User: What surface does this 90-residue minibinder cover on its target, an OmpH family outer membrane protein from the Bacteroidota/Chlorobiota group?

Target: MINNVMKTFLLSLLLVMASLTAYAQSSIGIMNPQEVLAELPETQAVEQQLQQFVAERQADFETRYTTWVQDVTTFQESVAEGVLTPQAQEQEEQRLTQLQVELESLEQQFQADLQNRRAQLLNPILERMNLAMEQVAQDQNLSLVINKATAAGDPIIYFASNNAIDITEAVVAQMNSSNETSNEGQNE

Starting binder: MDADSRAFRRFQSEFFLRVFLDPLLEKMMKIMRRLRERMEELKERMKKNNGGGGFGSADDMMAFFQLRRQYRRFNQQYRELLRLQREARR

Here is the predicted structure of the unmutated complex.
Amino acid sequence: MINNVMKTFLLSLLLVMASLTAYAQSSIGIMNPQEVLAELPETQAVEQQLQQFVAERQADFETRYTTWVQDVTTFQESVAEGVLTPQAQEQEEQRLTQLQVELESLEQQFQADLQNRRAQLLNPILERMNLAMEQVAQDQNLSLVINKATAAGDPIIYFASNNAIDITEAVVAQMNSSNETSNEGQNE
Amino acid sequence: MDADSRAFRRFQSEFFLRVFLDPLLEKMMKIMRRLRERMEELKERMKKNNGGGGFGSADDMMAFFQLRRQYRRFNQQYRELLRLQREARR
Repeated sequence: MINNVMKTFLLSLLLVMASLTAYAQSSIGIMNPQEVLAELPETQAVEQQLQQFVAERQADFETRYTTWVQDVTTFQESVAEGVLTPQAQEQEEQRLTQLQVELESLEQQFQADLQNRRAQLLNPILERMNLAMEQVAQDQNLSLVINKATAAGDPIIYFASNNAIDITEAVVAQMNSSNETSNEGQNE
Repeated sequence: MDADSRAFRRFQSEFFLRVFLDPLLEKMMKIMRRLRERMEELKERMKKNNGGGGFGSADDMMAFFQLRRQYRRFNQQYRELLRLQREARR
């Protein structure tokens, strides 16, 4: 009689106390974006597309570079042998300078185009990762998520106790699950 | 008199070329040749690693361009030395 009322009250109090302790703790998440990217299939596809982008642009550059290397080597041998008139030497120097300027222009354009292409390919993945991280953080009631390391791999966090929740694997799982759903809708 | 003055100027030009300019040009050409060899070695390594597809990854291409920038700095000095050599031969 009293024991049943006591048991119900104790179970209710235990439930309330368990709820209060969970509610009182603010949990901090940590995530390693490099580990997330490394485990995604689309990151490998980005690398392959960047390799294709390089391959598409390299033929003209490689031709000009090969000509430049050959001609500079021949020119310096001629200078060392003393077989050029001053006028011939000056003319060849001017020609090789122009070829080097053309190579430099191609190099600068390539660096800019490659940086833009990398951003174009990576930005959708980074947006998906951010959304997945927000969803996992909400699902686990995290107040804050901090990068474990920079994009370059430099550590930001040197120590995290068991109270810090590493959500890296959960974010990977979330992103791969969404990816699989999208692929199943294709070509059916 | 004029023959003696021309002989003295010729001696000064030949001394400058032989003692200072030619050894410096030779050293610069050695350094530049070594840089070209490193560029070729990097290019061949990138081809090998990427199945013969040229320069390979974007990171390898950036490393190659860094060698080219180093070469450019030496080439600027080399061009000035070539200018001095032309003037000394006149």

Reply: Its two helices cover a long helical surface where aromatic and aliphatic patches lie among glutamates and glutamines. All structures and outcomes here are computed predictions, plausible but untested by experiment.

User: The first design changes the binder's M to L at position 32, M to I at 62 and F to Y at 64. M32 grazes target Q76, M62 rests on F110 and Q111, and F64 on F61 and Y65. Gain or loss?

Reply: A large predicted loss, with no reliable pose. Isoleucine's branching or tyrosine's hydroxyl may disturb packing against the target's rings.

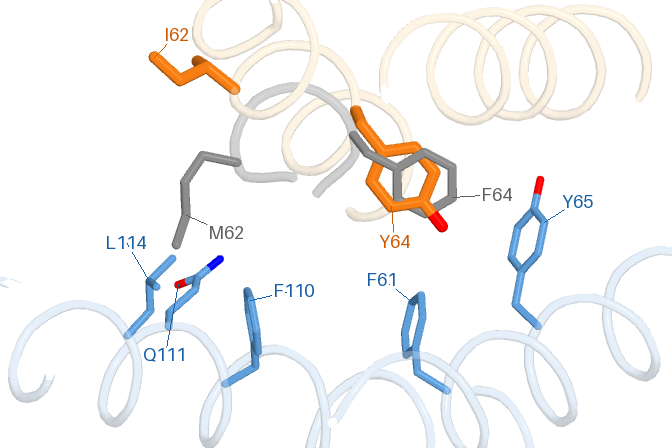
M to I at 62 and F to Y at 64, overlaid on the earlier pose near F61, Y65 and F110, with old side chains gray, new ones orange and target residues blue. These views use one predicted model apiece and draw its polar contacts as dashes; a bond that most other predictions lack is treated as absent in the text.

User: How do R to K at position 36, D to E at 59, R to Q at 69 and Y to N at 78 change binding? R36 hydrogen-bonds to target T73 and Q76, D59 lacks a steady partner, R69 brushes Q111, and Y78 lies against Q76.

Reply: They are predicted to erode it severely, leaving placement uncertain. Losing arginine's reach or tyrosine's ring could be responsible.

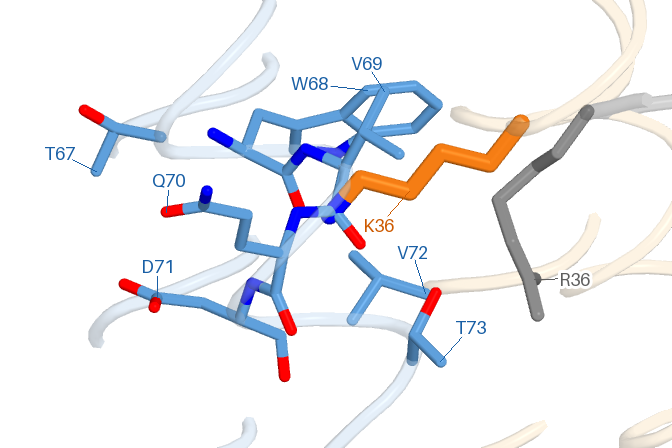
R to K at 36, overlaid on the earlier pose near target V72 and T73.

User: Classify K to L at position 43, M to Q at 61 and M to K at 62. K43 salt-bridges target E62, and both methionines touch F110.

Reply: Strongly affinity-reducing in the model, without a dependable pose. Leucine cannot keep the salt bridge, and polar replacements probably suit target F110 poorly.

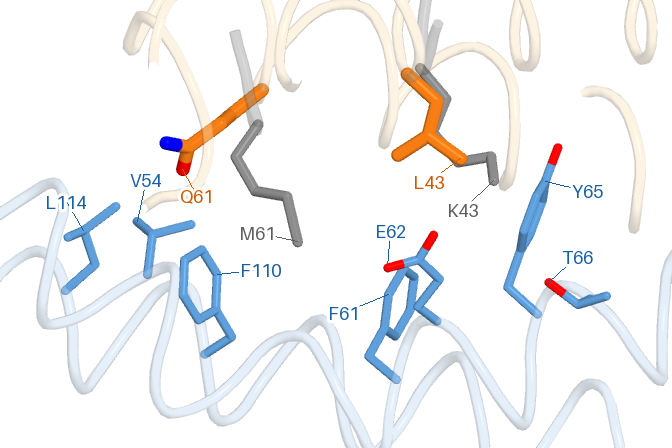
K to L at 43 and M to Q at 61, overlaid on the earlier pose near target E62 and F110.

User: Take A to K at position 58, D to F at 59, R to K at 68 and N to V at 75. A58 skims target V54, L114 and R118, R68 salt-bridges E107, and N75 hydrogen-bonds to Q100. Claim: predicted binding improves. Agree or disagree?

Reply: Disagree; it is predicted to bind far worse, with no settled pose. Lysine at 58 may crowd the interface, and valine's side chain cannot hydrogen-bond.

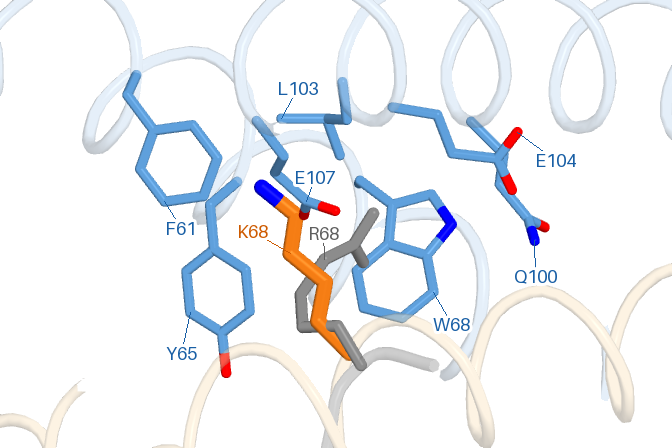
R to K at 68, overlaid on the earlier pose near target Y65 and E107.

User: Are N to E at position 50, F to Y at 65 and R to S at 72 a gain or a loss? N50 grazes target Q51, F65 nestles among F61, E107, F110 and Q111, and R72 salt-bridges E104 and E107.

Reply: A predicted loss. The binder shifts: its new tyrosine hydrogen-bonds to target Q58, its serine to Y65 and, through the backbone, Q100, while its glutamate finds no lasting partner. These bonds probably cannot replace the aromatic packing and charge pairs.

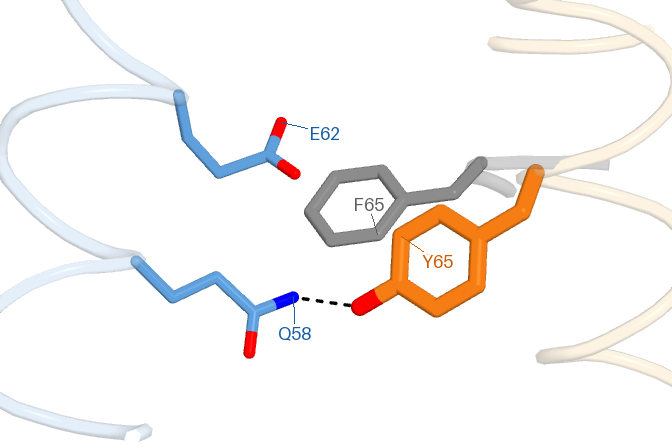
F to Y at 65 near target Q58 and E62, with the old binder overlaid on the new pose.

User: Explain how G to L at position 56, R to I at 72 and R to Y at 86 affect binding. G56 skims target V54, R72 pairs with E104 and E107, and R86 with E93.

Reply: They sharply erode modelled binding, and no trustworthy pose emerges. Removing positive charges opposite glutamates is a plausible cause.

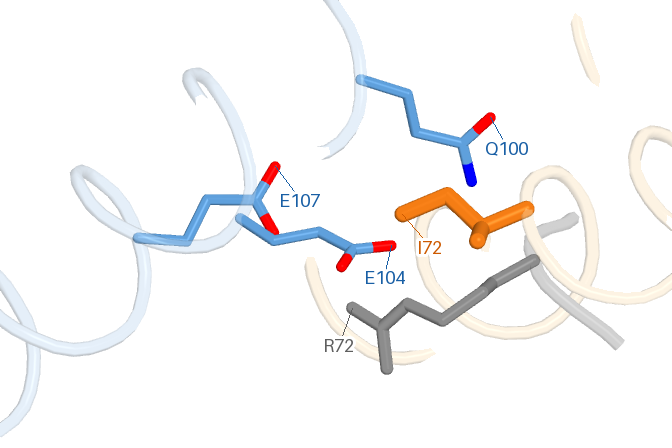
R to I at 72, overlaid on the earlier pose near target E104 and E107.

User: Classify F to G at position 20, K to R at 43, R to H at 68 and Y to F at 78. F20 has no steady contact, K43 pairs with target E62, R68 meets Y65, L103 and E107, and Y78 touches Q76.

Reply: Affinity-enhancing by prediction, making this the running best. In a shifted pose, H68 rests on target Y65, F78 keeps Q76, R43 only brushes E62 and T66, and G20 remains unengaged. A compact histidine may let the helices settle differently, but the contacts do not clearly explain the gain, and no mutation is isolated.

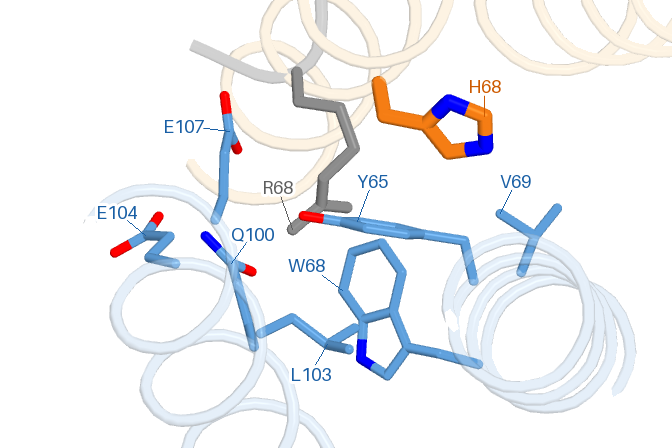
R to H at 68 near target Y65, W68 and E107.

User: On that design, take R to S at position 36, F to I at 64 and L to A at 82. R36 contacts target V69 and T73, F64 covers F61, E62 and Y65, and L82 touches F75. Claim: predicted binding improves. Agree or disagree?

Reply: Agree, it is predicted to bind better and becomes the running best. S36 and I64 only graze the target, while A82's backbone hydrogen-bonds to Q89. The binder shifts again, bringing M29 onto target A80 and R43 into a salt bridge with E62. Together, the smaller side chains may permit a closer fit elsewhere.

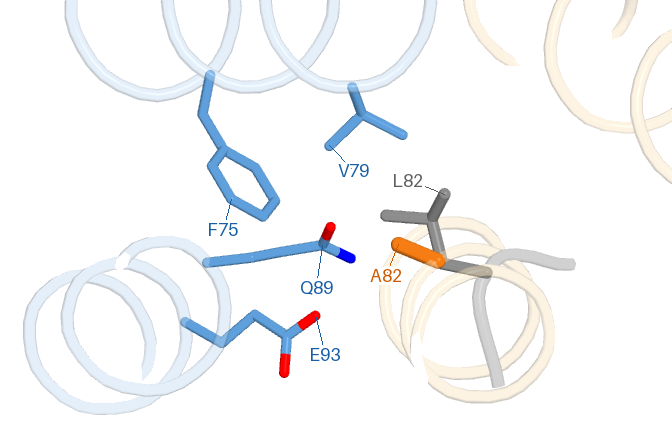
L to A at 82 near target F75, V79 and Q89.

User: From there, are D to N at position 59, F to Y at 65 and R to K at 90 a gain or a loss? D59 now salt-bridges target R118, F65 contacts F61 and F110, and R90 skims E90.

Reply: A computed loss. N59 only brushes target R118, the tyrosine keeps phenylalanine's partners, and K90 grazes P86. The missing salt bridge may matter, as may a hydroxyl in a greasy patch.

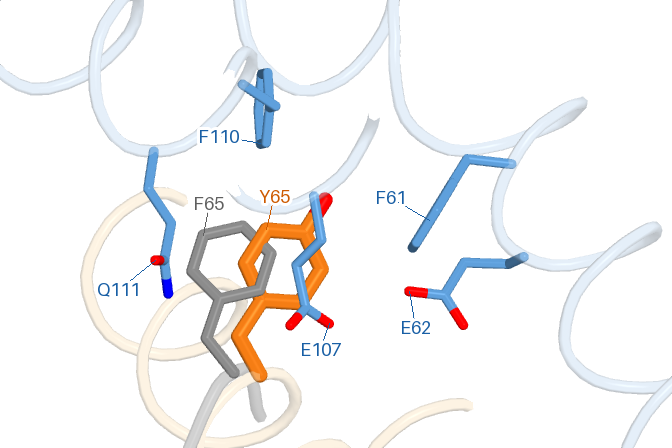
F to Y at 65 near target F61, E107 and F110.

User: How do M to N at position 29, M to I at 61 and F to L at 78 change binding? M29 lies against target Q76, E77 and A80, M61 against V54, Q58 and F110, and F78 against F75, Q76 and V79.

Reply: They are expected to erode it greatly, and the pose is unresolved. The shorter replacements may fail to span these patches.

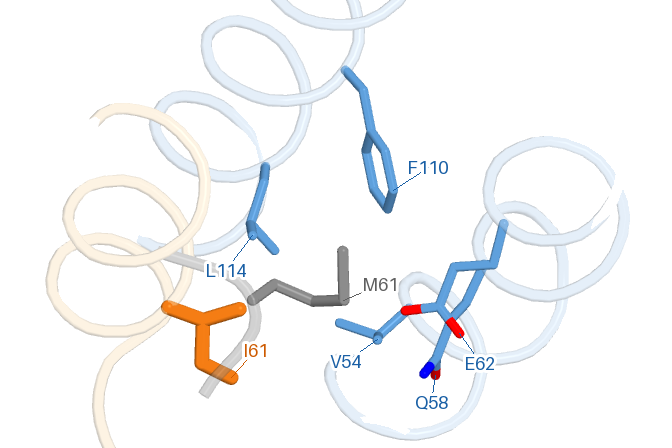
M to I at 61, overlaid on the earlier pose near target V54, Q58 and F110.

User: Classify R to Y at position 33, D to V at 59 and M to I at 62. R33 salt-bridges target E77, D59 pairs with R118, and M62 touches Q111, L114 and Q115.

Reply: Strongly affinity-reducing by prediction, with no reliable placement. Both charge pairs become impossible, and branched isoleucine may fit worse than flexible methionine.

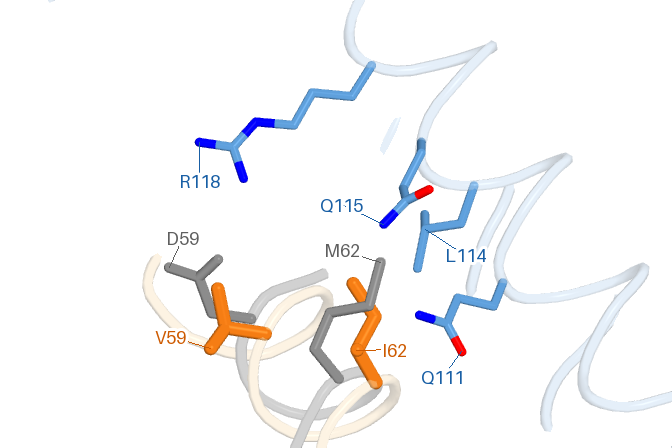
M to I at 62 and D to V at 59, overlaid on the earlier pose near target L114 and R118.

User: Take R to N at position 43, H to Y at 68, R to D at 79 and A to Q at 82. R43 pairs with target E62, while H68 hydrogen-bonds to E107, R79 to T97 and Q100, and A82's backbone to Q89. Claim: predicted binding improves. Agree or disagree?

Reply: Disagree; modelled binding is far worse and the pose uncertain. Removing arginines and adding aspartate probably clashes with this surface's negative charge.

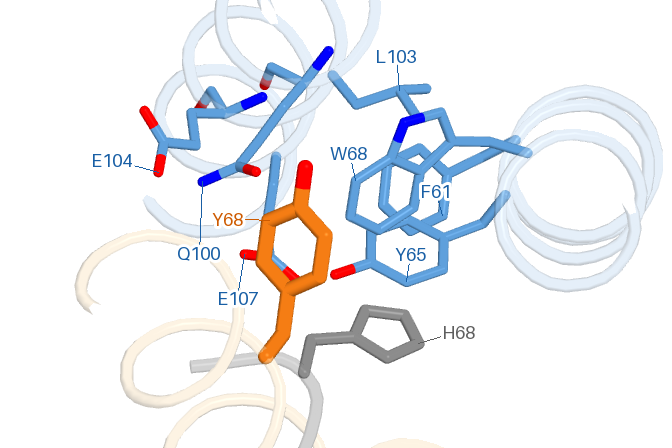
H to Y at 68, overlaid on the earlier pose near target F61, Y65 and E107.

User: Are F to Y at position 55, R to T at 69 and A to Y at 82 a gain or a loss? F55 sits among target V46, E47, L50, R118 and L122, R69 hydrogen-bonds to Q111, and A82 meets Q89.

Reply: A large predicted loss. Y55 merely grazes target E47 and T69 has no steady partner, although Y82 touches V79 and hydrogen-bonds to Q89. The largely hydrophobic pocket around binder position 55 may reject a hydroxyl.

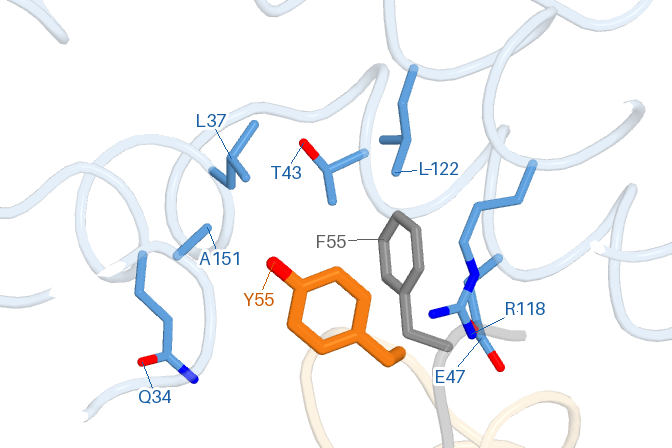
F to Y at 55 near target E47, R118 and L122.

User: Explain how N to M at position 50, A to P at 58, H to I at 68 and R to E at 86 affect binding. N50's backbone bonds to target Q51, A58 touches L50 and L114, H68 meets F61, Y65 and E107, and R86 salt-bridges E90 and E93.

Reply: They heavily erode predicted binding, leaving no credible pose. Proline may distort the helix, and E86 would likely repel the target's glutamates.

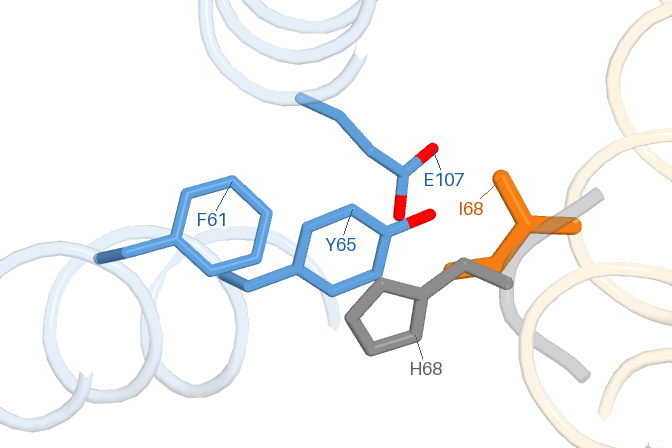
H to I at 68, overlaid on the earlier pose near target F61, Y65 and E107.

User: Classify S to W at position 57, H to F at 68 and A to L at 82. S57 touches target V54, H68 hydrogen-bonds to E107, and A82 meets Q89.

Reply: Strongly affinity-reducing, as computed. W57 lies on target L50, Q51 and V54, F68 on W68 and L103, and L82 on F75 and V79. This greasy contact apparently cannot offset lost hydrogen bonds to target E47, Q51, Q89 and E107.

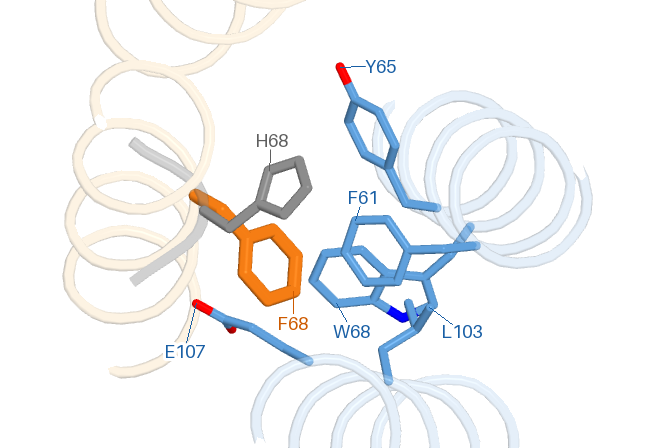
H to F at 68 near target W68, L103 and E107.

User: Which design is best overall?

Reply: The eighth, predicted to bind far better than the start. It carries F to G at position 20, R to S at 36, K to R at 43, F to I at 64, R to H at 68, Y to F at 78 and L to A at 82.

Final binder: MDADSRAFRRFQSEFFLRVGLDPLLEKMMKIMRRLSERMEELRERMKKNNGGGGFGSADDMMAIFQLHRQYRRFNQQFRELARLQREARR

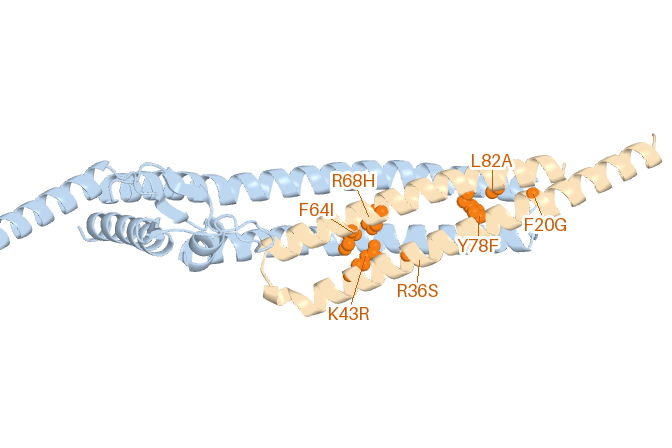
The final complex, with the target pale blue, the binder pale orange and side chains differing from the start as orange spheres.

User: What does this target want from a binder?

Reply: Mutations come in groups here, so individual preferences are inferences. The predictions favor nonpolar packing from the binder's second helix: F55 and A58 around target L50, M61, M62 and F65 across the patch formed by F61, F110 and L114, and F78 against F75 and V79.

They also favor complementary charges: binder arginines at 33, 43, 72 and 86 facing glutamates, and D59 facing target R118. Binder R69, N75 and R79 supply hydrogen bonds, H68 combines ring packing with a bond to target E107, and smaller residues at 36, 64 and 82 work well together.

The predictions argue against removing those charge pairs, adding hydroxyls at 55 or 65, putting branched or polar residues at 61 and 62, enlarging A82, or trading H68 for a more hydrophobic side chain.